A surface built from helices poses a mixed chemical problem for a binder, which has to cover small nonpolar side chains while accommodating the charged and polar groups among them. Here that surface belongs to an antibiotic biosynthesis monooxygenase from Rhodococcus, and the binder is a 92-residue minibinder that faces it with β-strands. All structures are computed, and every effect comes from comparing predictions rather than from measurement.

Target sequence: MSDLHVVATVQAKPGSEEMVRDGFPPLEVATRKEEGCVSYQIFESTTAVRTFVVLEVFESQEAFDAHLQTPHFQAWMNTFGEHLTGAPVVHILKALP

Starting design: GVKYVEVKYKDLEIDIFIFKGKDKDGKEIYPIEIFIFYKKGGKKYQDFLKLKKKGNEFILVEEYRVKLSKKEEEEIIKLAEKIILEVIKKFQ

A model of the two together, with the target as the first chain:
């Protein structure tokens, strides 16, 4: 399997953490229904304040690119992007040998 | 907070997310996101609706309509309104 692994990290602005947390269930539910999504899990850090980490597996780079164009991803960014301290930090990963 | 209801209607899977928030005047508001999943010709499609509550009415403020007709969208909004009102009562 040549799945694409992605880690995305976002941090909510002070006072926005509940709003940002609440925004993830729709994103998670809809993303897991995408044909090319293998897994999609959202975590809240226990060590970094107001920080959320998404562990993502897609079938290919094309599937990940399609994910970024979905209505649910676009709606999430439109609604919650201004409540983040900065752009999401994204790492696209390959396994070490 | 957010509450989530999954509804099946005809061949549609309809996911309704109801948020509880406050506007800048401190008044409670309930933004609503609706995702509609379906198949047509063996392919999967998704439409998206965003509503907001204005008094006793729900106003469509954003949509990504792919294959559903406007009439089908209106039917879904009417179905969702009943469910949304019941969920809002439980936001106590």
């Amino acid at each position: 399997m040549s799945d694409l692994h992605v880690v995305a990290t976002v941090q909510a602005k002070p006072g926005s953490e509940e709003m940002v947390r609440d925004g993830f269930p729709p994103l998670e539910v809809a993303t897991r229904k995408e044909e090319g999504c293998v897994s999609y899990q959202i975590f809240e850090s226990t060590t970094a304040v107001r920080t959320f980490v998404v562990l993502e597996v897609f079938e290919s780079q094309e599937a990940f690119d399609a994910h970024l164009q979905t209505p649910h991803f676009q709606a999430w960014m439109n609604t919650f992007g201004e409540h983040l301290t900065g752009a999401p930090v994204v790492h696209i990963l390959k396994a070490l040998p | 907070g957010v509450k989530y209801v999954e509804v099946k209607y005809k061949d549609l899977e309809i996911d309704i997310f109801i948020f509880k928030g406050k506007d800048k005047d401190g008044k409670e508001i309930y933004p609503i996101e609706i995702f509609i999943f379906y198949k047509k010709g063996g392919k999967k499609y998704q439409d998206f609706l965003k509503l907001k509550k204005k008094g006793n009415e729900f106003i469509l403020v954003e949509e990504y309509r792919v294959k559903l007709s406007k009439k089908e969208e209106e039917e879904i909004i009417k179905l969702a309104e009943k469910i949304i009102l019941e969920v809002i009562k439980k936001f106590q």

Each mutant is made from the incumbent, the best design so far, and is compared with it. Substitutions are always in the binder, and target residues are marked as such.

Together, V2D, D15E and Q46K are predicted to strongly disfavor binding to the target. In the starting design, V2 rests against target D22, D15 forms a salt bridge with target K33, and Q46 hydrogen bonds to target H72. The mutant cannot be placed reliably on the target, so its contacts are unknown and no single substitution can be blamed.

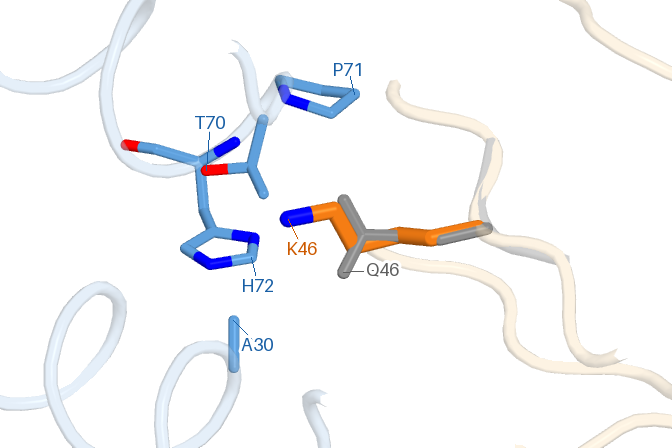
Q46K, with the mutant laid onto the earlier design's pose, near target A30, T70, P71 and H72 (old side chain gray, new one orange, target residues blue). These views use one predicted model apiece and draw its polar contacts as dashes; the text counts only contacts that most of the models share.

With V2L, D15T and F35M in place, predicted binding is weaker than for the incumbent. On strand 4, F35 lies against target P26, A30 and H72. Methionine replaces that flat ring with a flexible chain, and threonine lacks the charge that pairs D15 with target K33. Either loss could matter, but the mutant's placement is too uncertain to tell.

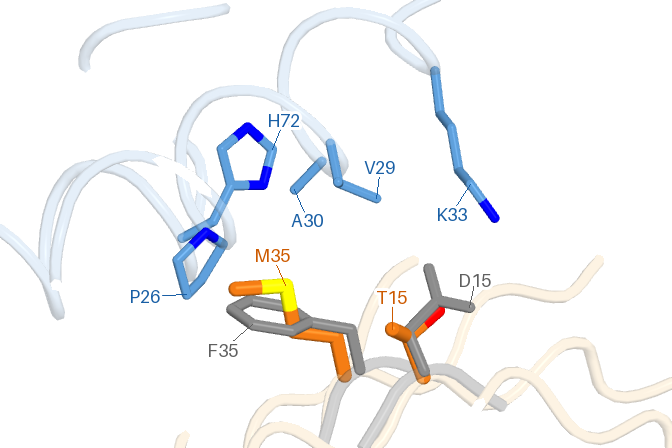
F35M and D15T with target P26, V29, A30, K33 and H72.

Binding after E62N is computed to be weaker. E62, on strand 6, only grazes target N78, and the asparagine mutant has no dependable pose. The substitution removes a negative charge and shortens the side chain, but so faint a contact does not explain the result. The starting design stays.

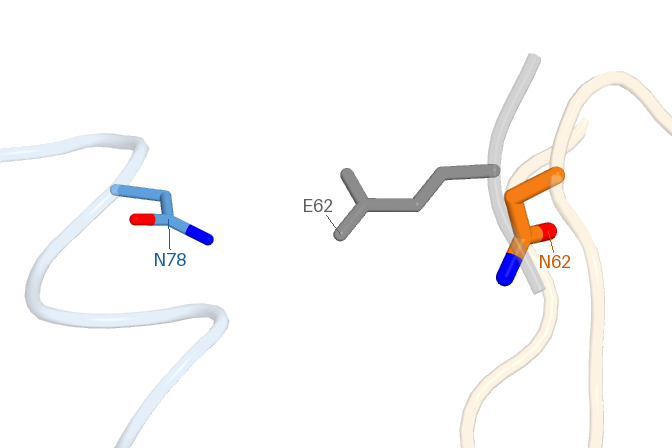
E62N beside target N78.

In the presence of Q46E, modelled binding appears greatly enhanced. Q46, on strand 5, hydrogen bonds to target H72. E46 keeps that interaction, adds a hydrogen bond to the histidine's backbone, and nestles against target P71 and H72. These residues begin a helix, where exposed backbone NH groups and the helix dipole generally suit a carboxylate, which is a likely reason for the gain. This mutant becomes the incumbent.

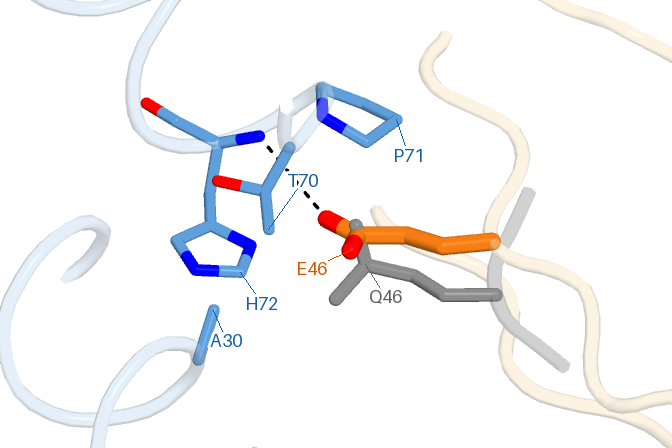
Q46E with target A30, T70, P71 and H72.

Carrying V2D, F19N and E46T, the binder is expected to bind far worse than the incumbent. Before the change, V2 contacts target D22 and P25, F19 contacts target D22 and P26, and E46 holds the helix start at target H72. No trustworthy pose emerges for the mutant. An added acid near target D22, a lost ring and a lost carboxylate are all plausible costs that cannot be separated here.

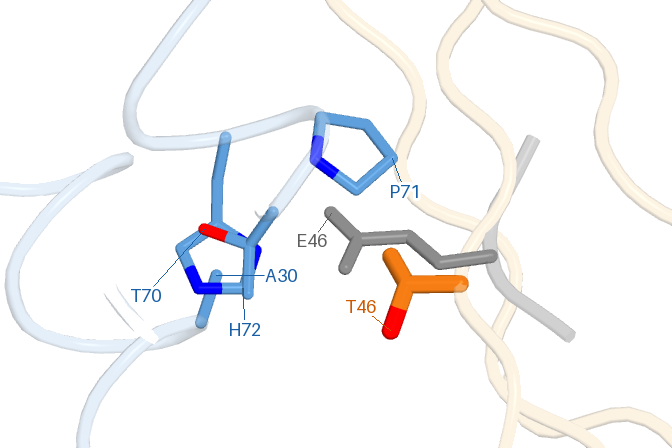
E46T with target A30, T70, P71 and H72.

The combination of F19I, E33F and F37W, compared with the incumbent, is predicted to enhance affinity for the target. On strand 4, the binder's E33 hardly reaches target P26 and T79, whereas F33 settles against target P26, A75, T79 and F80, a largely nonpolar patch spanning two helices. I19 meets target F80 where F19 met target D22 and P26, and W37 covers target A30 and K33 as F37 did. The binder's P31 also gains target M19, while E13 loses its salt bridge to target K33. Better nonpolar coverage probably helps, though this mutant alone cannot apportion the credit. All three substitutions are carried forward.

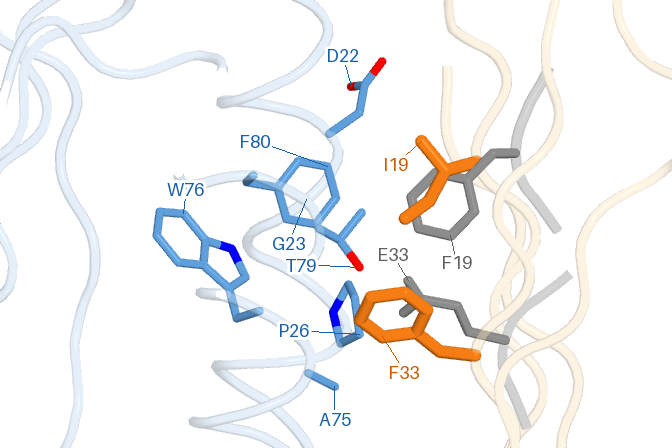
F19I and E33F with target D22, G23, P26, A75, W76, T79 and F80.

Y64R, on strand 6 of the binder, has a neutral influence on predicted binding. Y64 leans on target P71. R64 does too, and adds hydrogen bonds to target Q74 and the backbone of target Q69, while P31 loses target M19. Exposed hydrogen bonds compete with water, which may be why they bring no net gain. Y64 is retained.

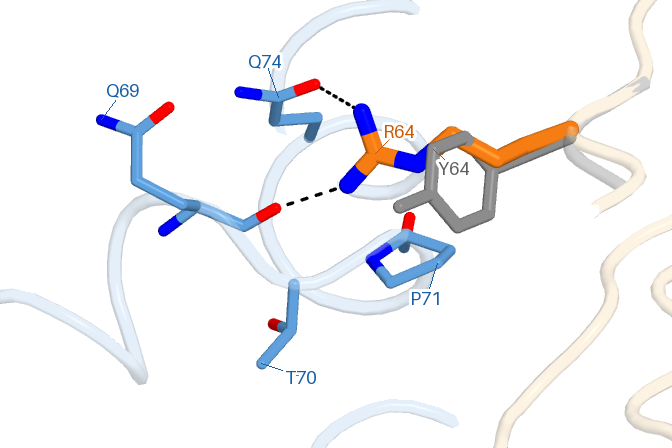
Y64R with target Q69, T70, P71 and Q74.

With P31Q, K50T and Y64W in place, computed binding is weaker than for the incumbent. Q31 contacts target T79 where P31 contacted target M19, and W64 extends from target P71 onto target Q74. K50 both touches and hydrogen bonds to target T79, which the shorter T50 scarcely reaches. Elsewhere, I19 shifts from target F80 to D22, V2 leaves target P25, and E62 gains target N78. The lost lysine contacts may contribute, but their effect is not isolated.

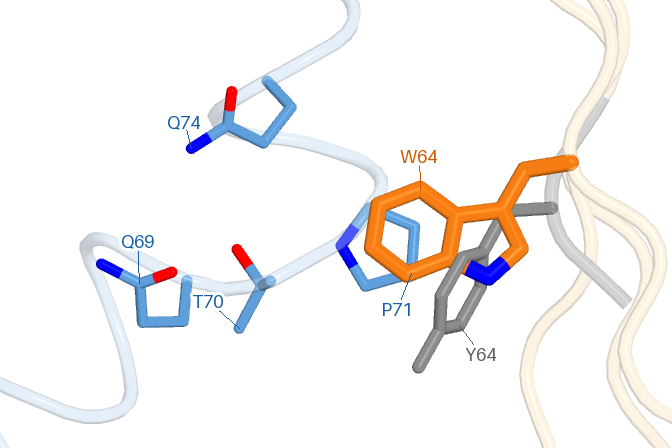
Y64W with target Q69, T70, P71 and Q74.

Binding after Y4L, D15N and K50A is predicted to be much weaker. Each substitution gives something up: L4 loses the tyrosine's contact with target V29, N15 cannot form the salt bridge to target K33, and A50 falls short of target T79. E13 regains its salt bridge to target K33, but I19 loses target F80 and F33 loses target A75. The damage may be cumulative.

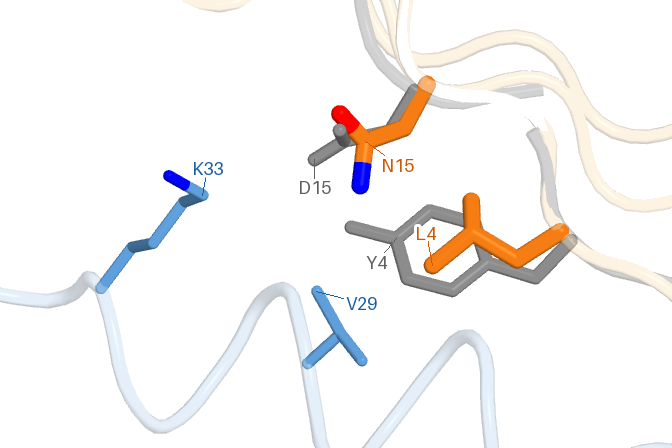
D15N and Y4L with target V29 and K33.

In the presence of F33T, modelled binding appears sharply diminished. The phenyl ring spans target P26, A75, T79 and F80, whereas threonine makes no lasting contact. V2, I19 and P31 also lose their respective contacts with target D22, F80 and M19, although I19 picks up target D22. A short, partly polar side chain apparently leaves the patch unfilled and loosens the surrounding interface.

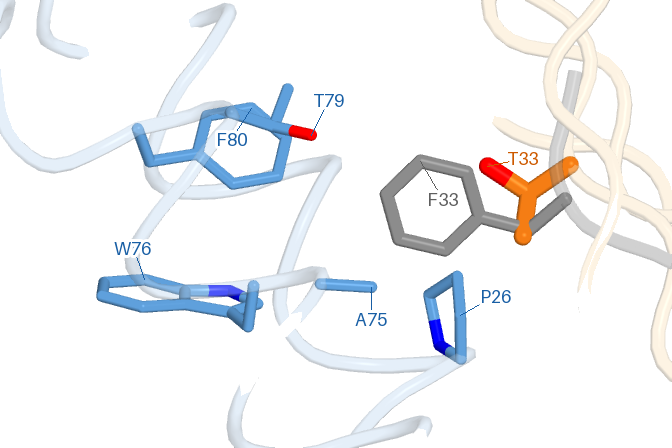
F33T with target P26, A75, W76, T79 and F80.

Carrying K44L, the binder is predicted to bind better than the incumbent. K44, on strand 5, hydrogen bonds to the backbone of target K33, and L44 instead lies against that residue. Leucine may suit the hydrocarbon stem of the target's lysine while also removing repulsion between two positive charges. I19 gains target D22 and E62 gains target A75, as V2 loses target P25. This mutant is the new incumbent.

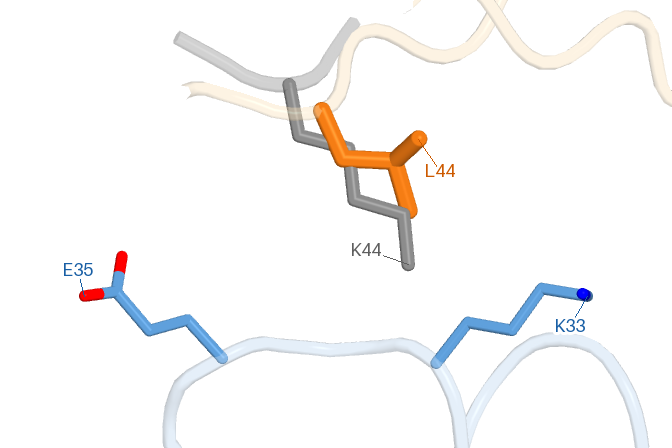
K44L with target K33 and E35.

F33M, compared with the incumbent, is predicted to preserve affinity for the target. M33 still reaches target P26, A75 and F80, although it gives up target T79 and the binder's F48 loses target P71. A long nonpolar chain seems able to stand in for the ring, suggesting that aromaticity is not essential here. With nothing gained, F33 stays.

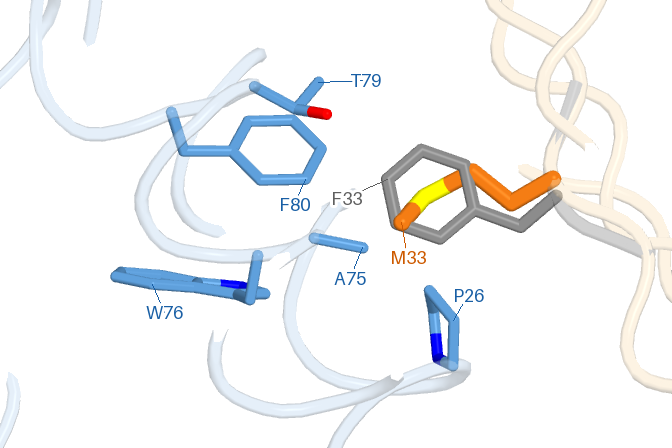
F33M with target P26, A75, W76, T79 and F80.

E62N, now made in the incumbent that carries L44, is computed to disfavor binding. In this background E62 rests on target A75 and hydrogen bonds to target N78, and N62 maintains neither contact. Asparagine may be too short, but the same substitution also hurts the starting design, where E62 makes almost no contact, so the lost charge may matter too.

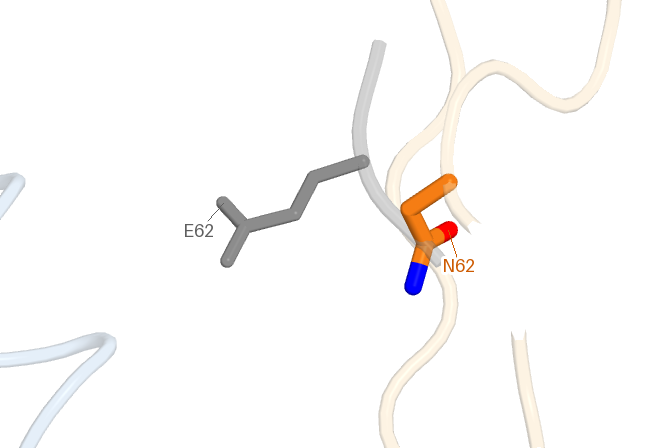
E62N, with the old binder laid onto the new pose and no target residue close enough to be drawn.

With F33E in place, expected binding is far weaker than for the incumbent. This return to the starting residue leaves only glancing contacts with target P26, T79 and F80. I19, P31 and F48 lose contacts as well, though V2 regains target P25. A carboxylate is costly to strip of water and probably suits this nonpolar patch poorly. The reversal isolates the value of F33, which entered alongside two other substitutions.

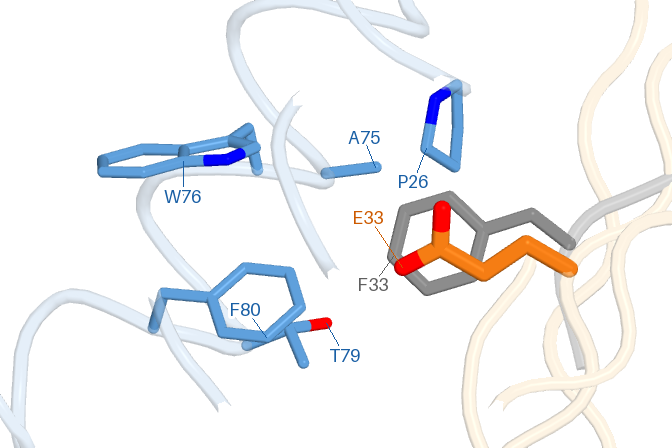
F33E with target P26, A75, W76, T79 and F80.

Predicted binding after G21I, F35L and L51Y is much weaker. I21 makes a fuller contact with target M19 than glycine does, but P31 loses that same partner, and neither L51 nor Y51 engages the target steadily. Where F35 covers target P26, A30 and H72, L35 merely brushes the latter two. E46 also loses its hydrogen bond to the backbone of target H72, and I19 leaves target D22. The contacts point toward F35L, though it is not tested alone.

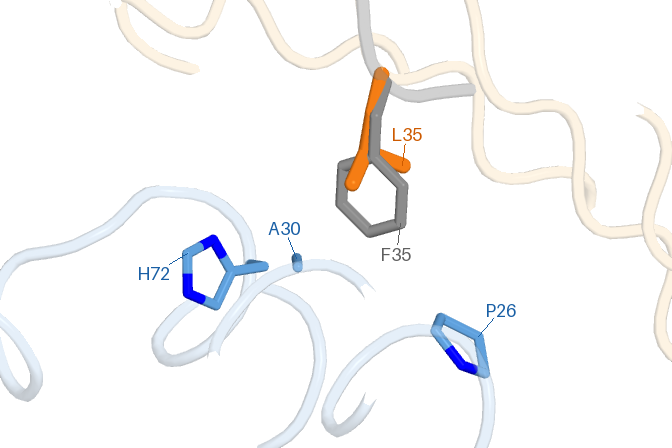
F35L with target P26, A30 and H72.

In the presence of F33I, computed binding appears diminished. I33 keeps target P26 and F80 but misses target A75 and T79. E62 also loses target A75, while G1 gains a backbone hydrogen bond to target E18. Isoleucine is nonpolar, but it is β-branched and shorter than methionine or phenylalanine, so this position seems to need reach as well as hydrophobicity.

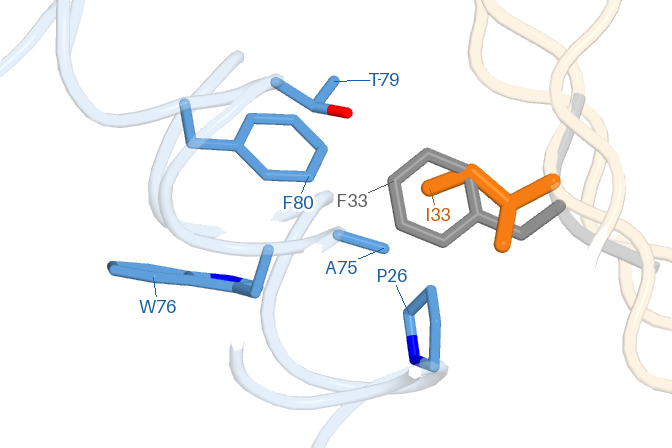
F33I with target P26, A75, W76, T79 and F80.

Carrying F17M, the binder is modelled as binding far worse than the incumbent. F17, on strand 2, lies across target P25, P26 and V29, and M17 retains only target P26. The losses spread: P31 leaves target M19, F35 leaves target A30, and E46 loses its bond to the backbone of target H72. A broad, rigid ring here probably helps seat the whole sheet, a job methionine cannot do even though it is tolerated at binder position 33.

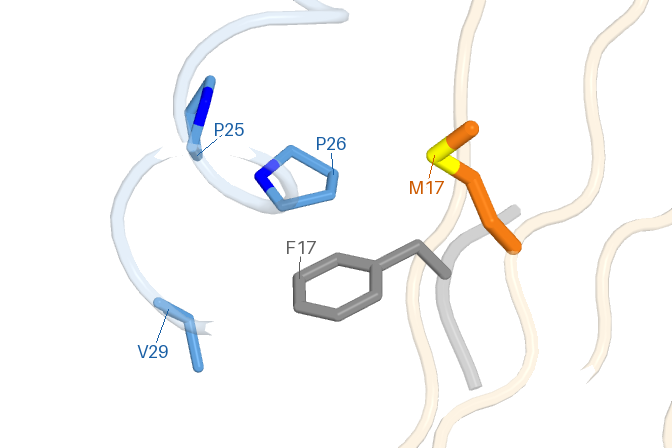
F17M with target P25, P26 and V29.

E46L, compared with the incumbent, is predicted to reduce affinity greatly. The leucine side chain cannot form either of the glutamate's hydrogen bonds to target H72, and it only skims target P71 and H72. No other contact changes, which supports the inference that this helix start calls for a hydrogen bond acceptor, preferably a charged one.

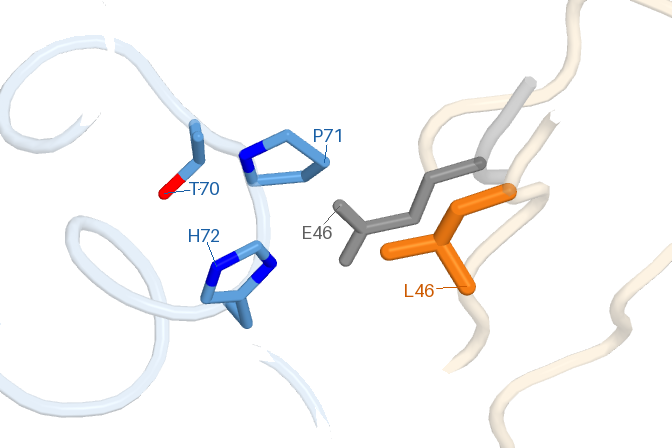
E46L with target T70, P71 and H72.

W37Y, on strand 4 of the binder, has a neutral influence on modelled binding. W37 covers target A30 and K33, and Y37 keeps only the lysine contact. Meanwhile V2 gains target P25 and E62 loses target A75. Either ring seems adequate against the stem of target K33, and the incumbent keeps W37.

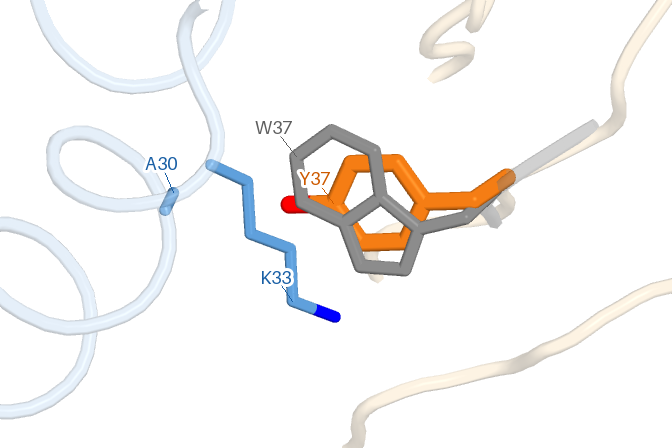
W37Y with target A30 and K33.

The best design overall is the incumbent established by K44L, which also carries F19I, E33F, F37W and Q46E. It is predicted to bind far better than the starting design, and its interface is modelled with confidence.

Final design: GVKYVEVKYKDLEIDIFIIKGKDKDGKEIYPIFIFIWYKKGGKLYEDFLKLKKKGNEFILVEEYRVKLSKKEEEEIIKLAEKIILEVIKKFQ

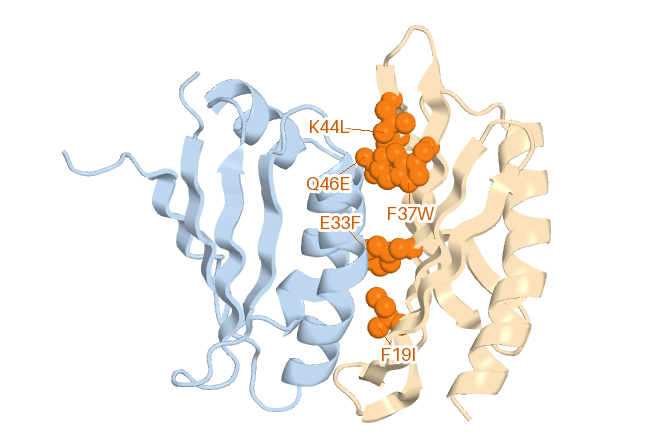
The whole final complex, with the target pale blue, the binder pale orange and the side chains that differ from the start as orange spheres.

For this target, the predictions favor a broad nonpolar face with a well-placed carboxylate, and binder positions 17, 33 and 46 have the clearest roles. Position 46 prefers glutamate against target P71 and H72, where glutamine and leucine both fare far worse. Position 33 needs a nonpolar side chain long enough to span target P26, A75 and F80. Phenylalanine and methionine serve, isoleucine is poorer, and threonine and glutamate are to be avoided. Position 17 strongly prefers phenylalanine to methionine over target P25, P26 and V29.

Around that core, the predictions favor leucine over lysine at binder position 44 and accept either tryptophan or tyrosine at 37, both positions lying against target K33. They favor glutamate over asparagine at 62, while extra hydrogen bonds from arginine at 64 bring no advantage. Keeping the binder's F35, K50, Y4 and D15 is prudent, although the evidence for them comes only from mutants with several substitutions. The main things to avoid are short or charged side chains over the target's nonpolar patch and a hydrocarbon in place of the carboxylate at the helix start.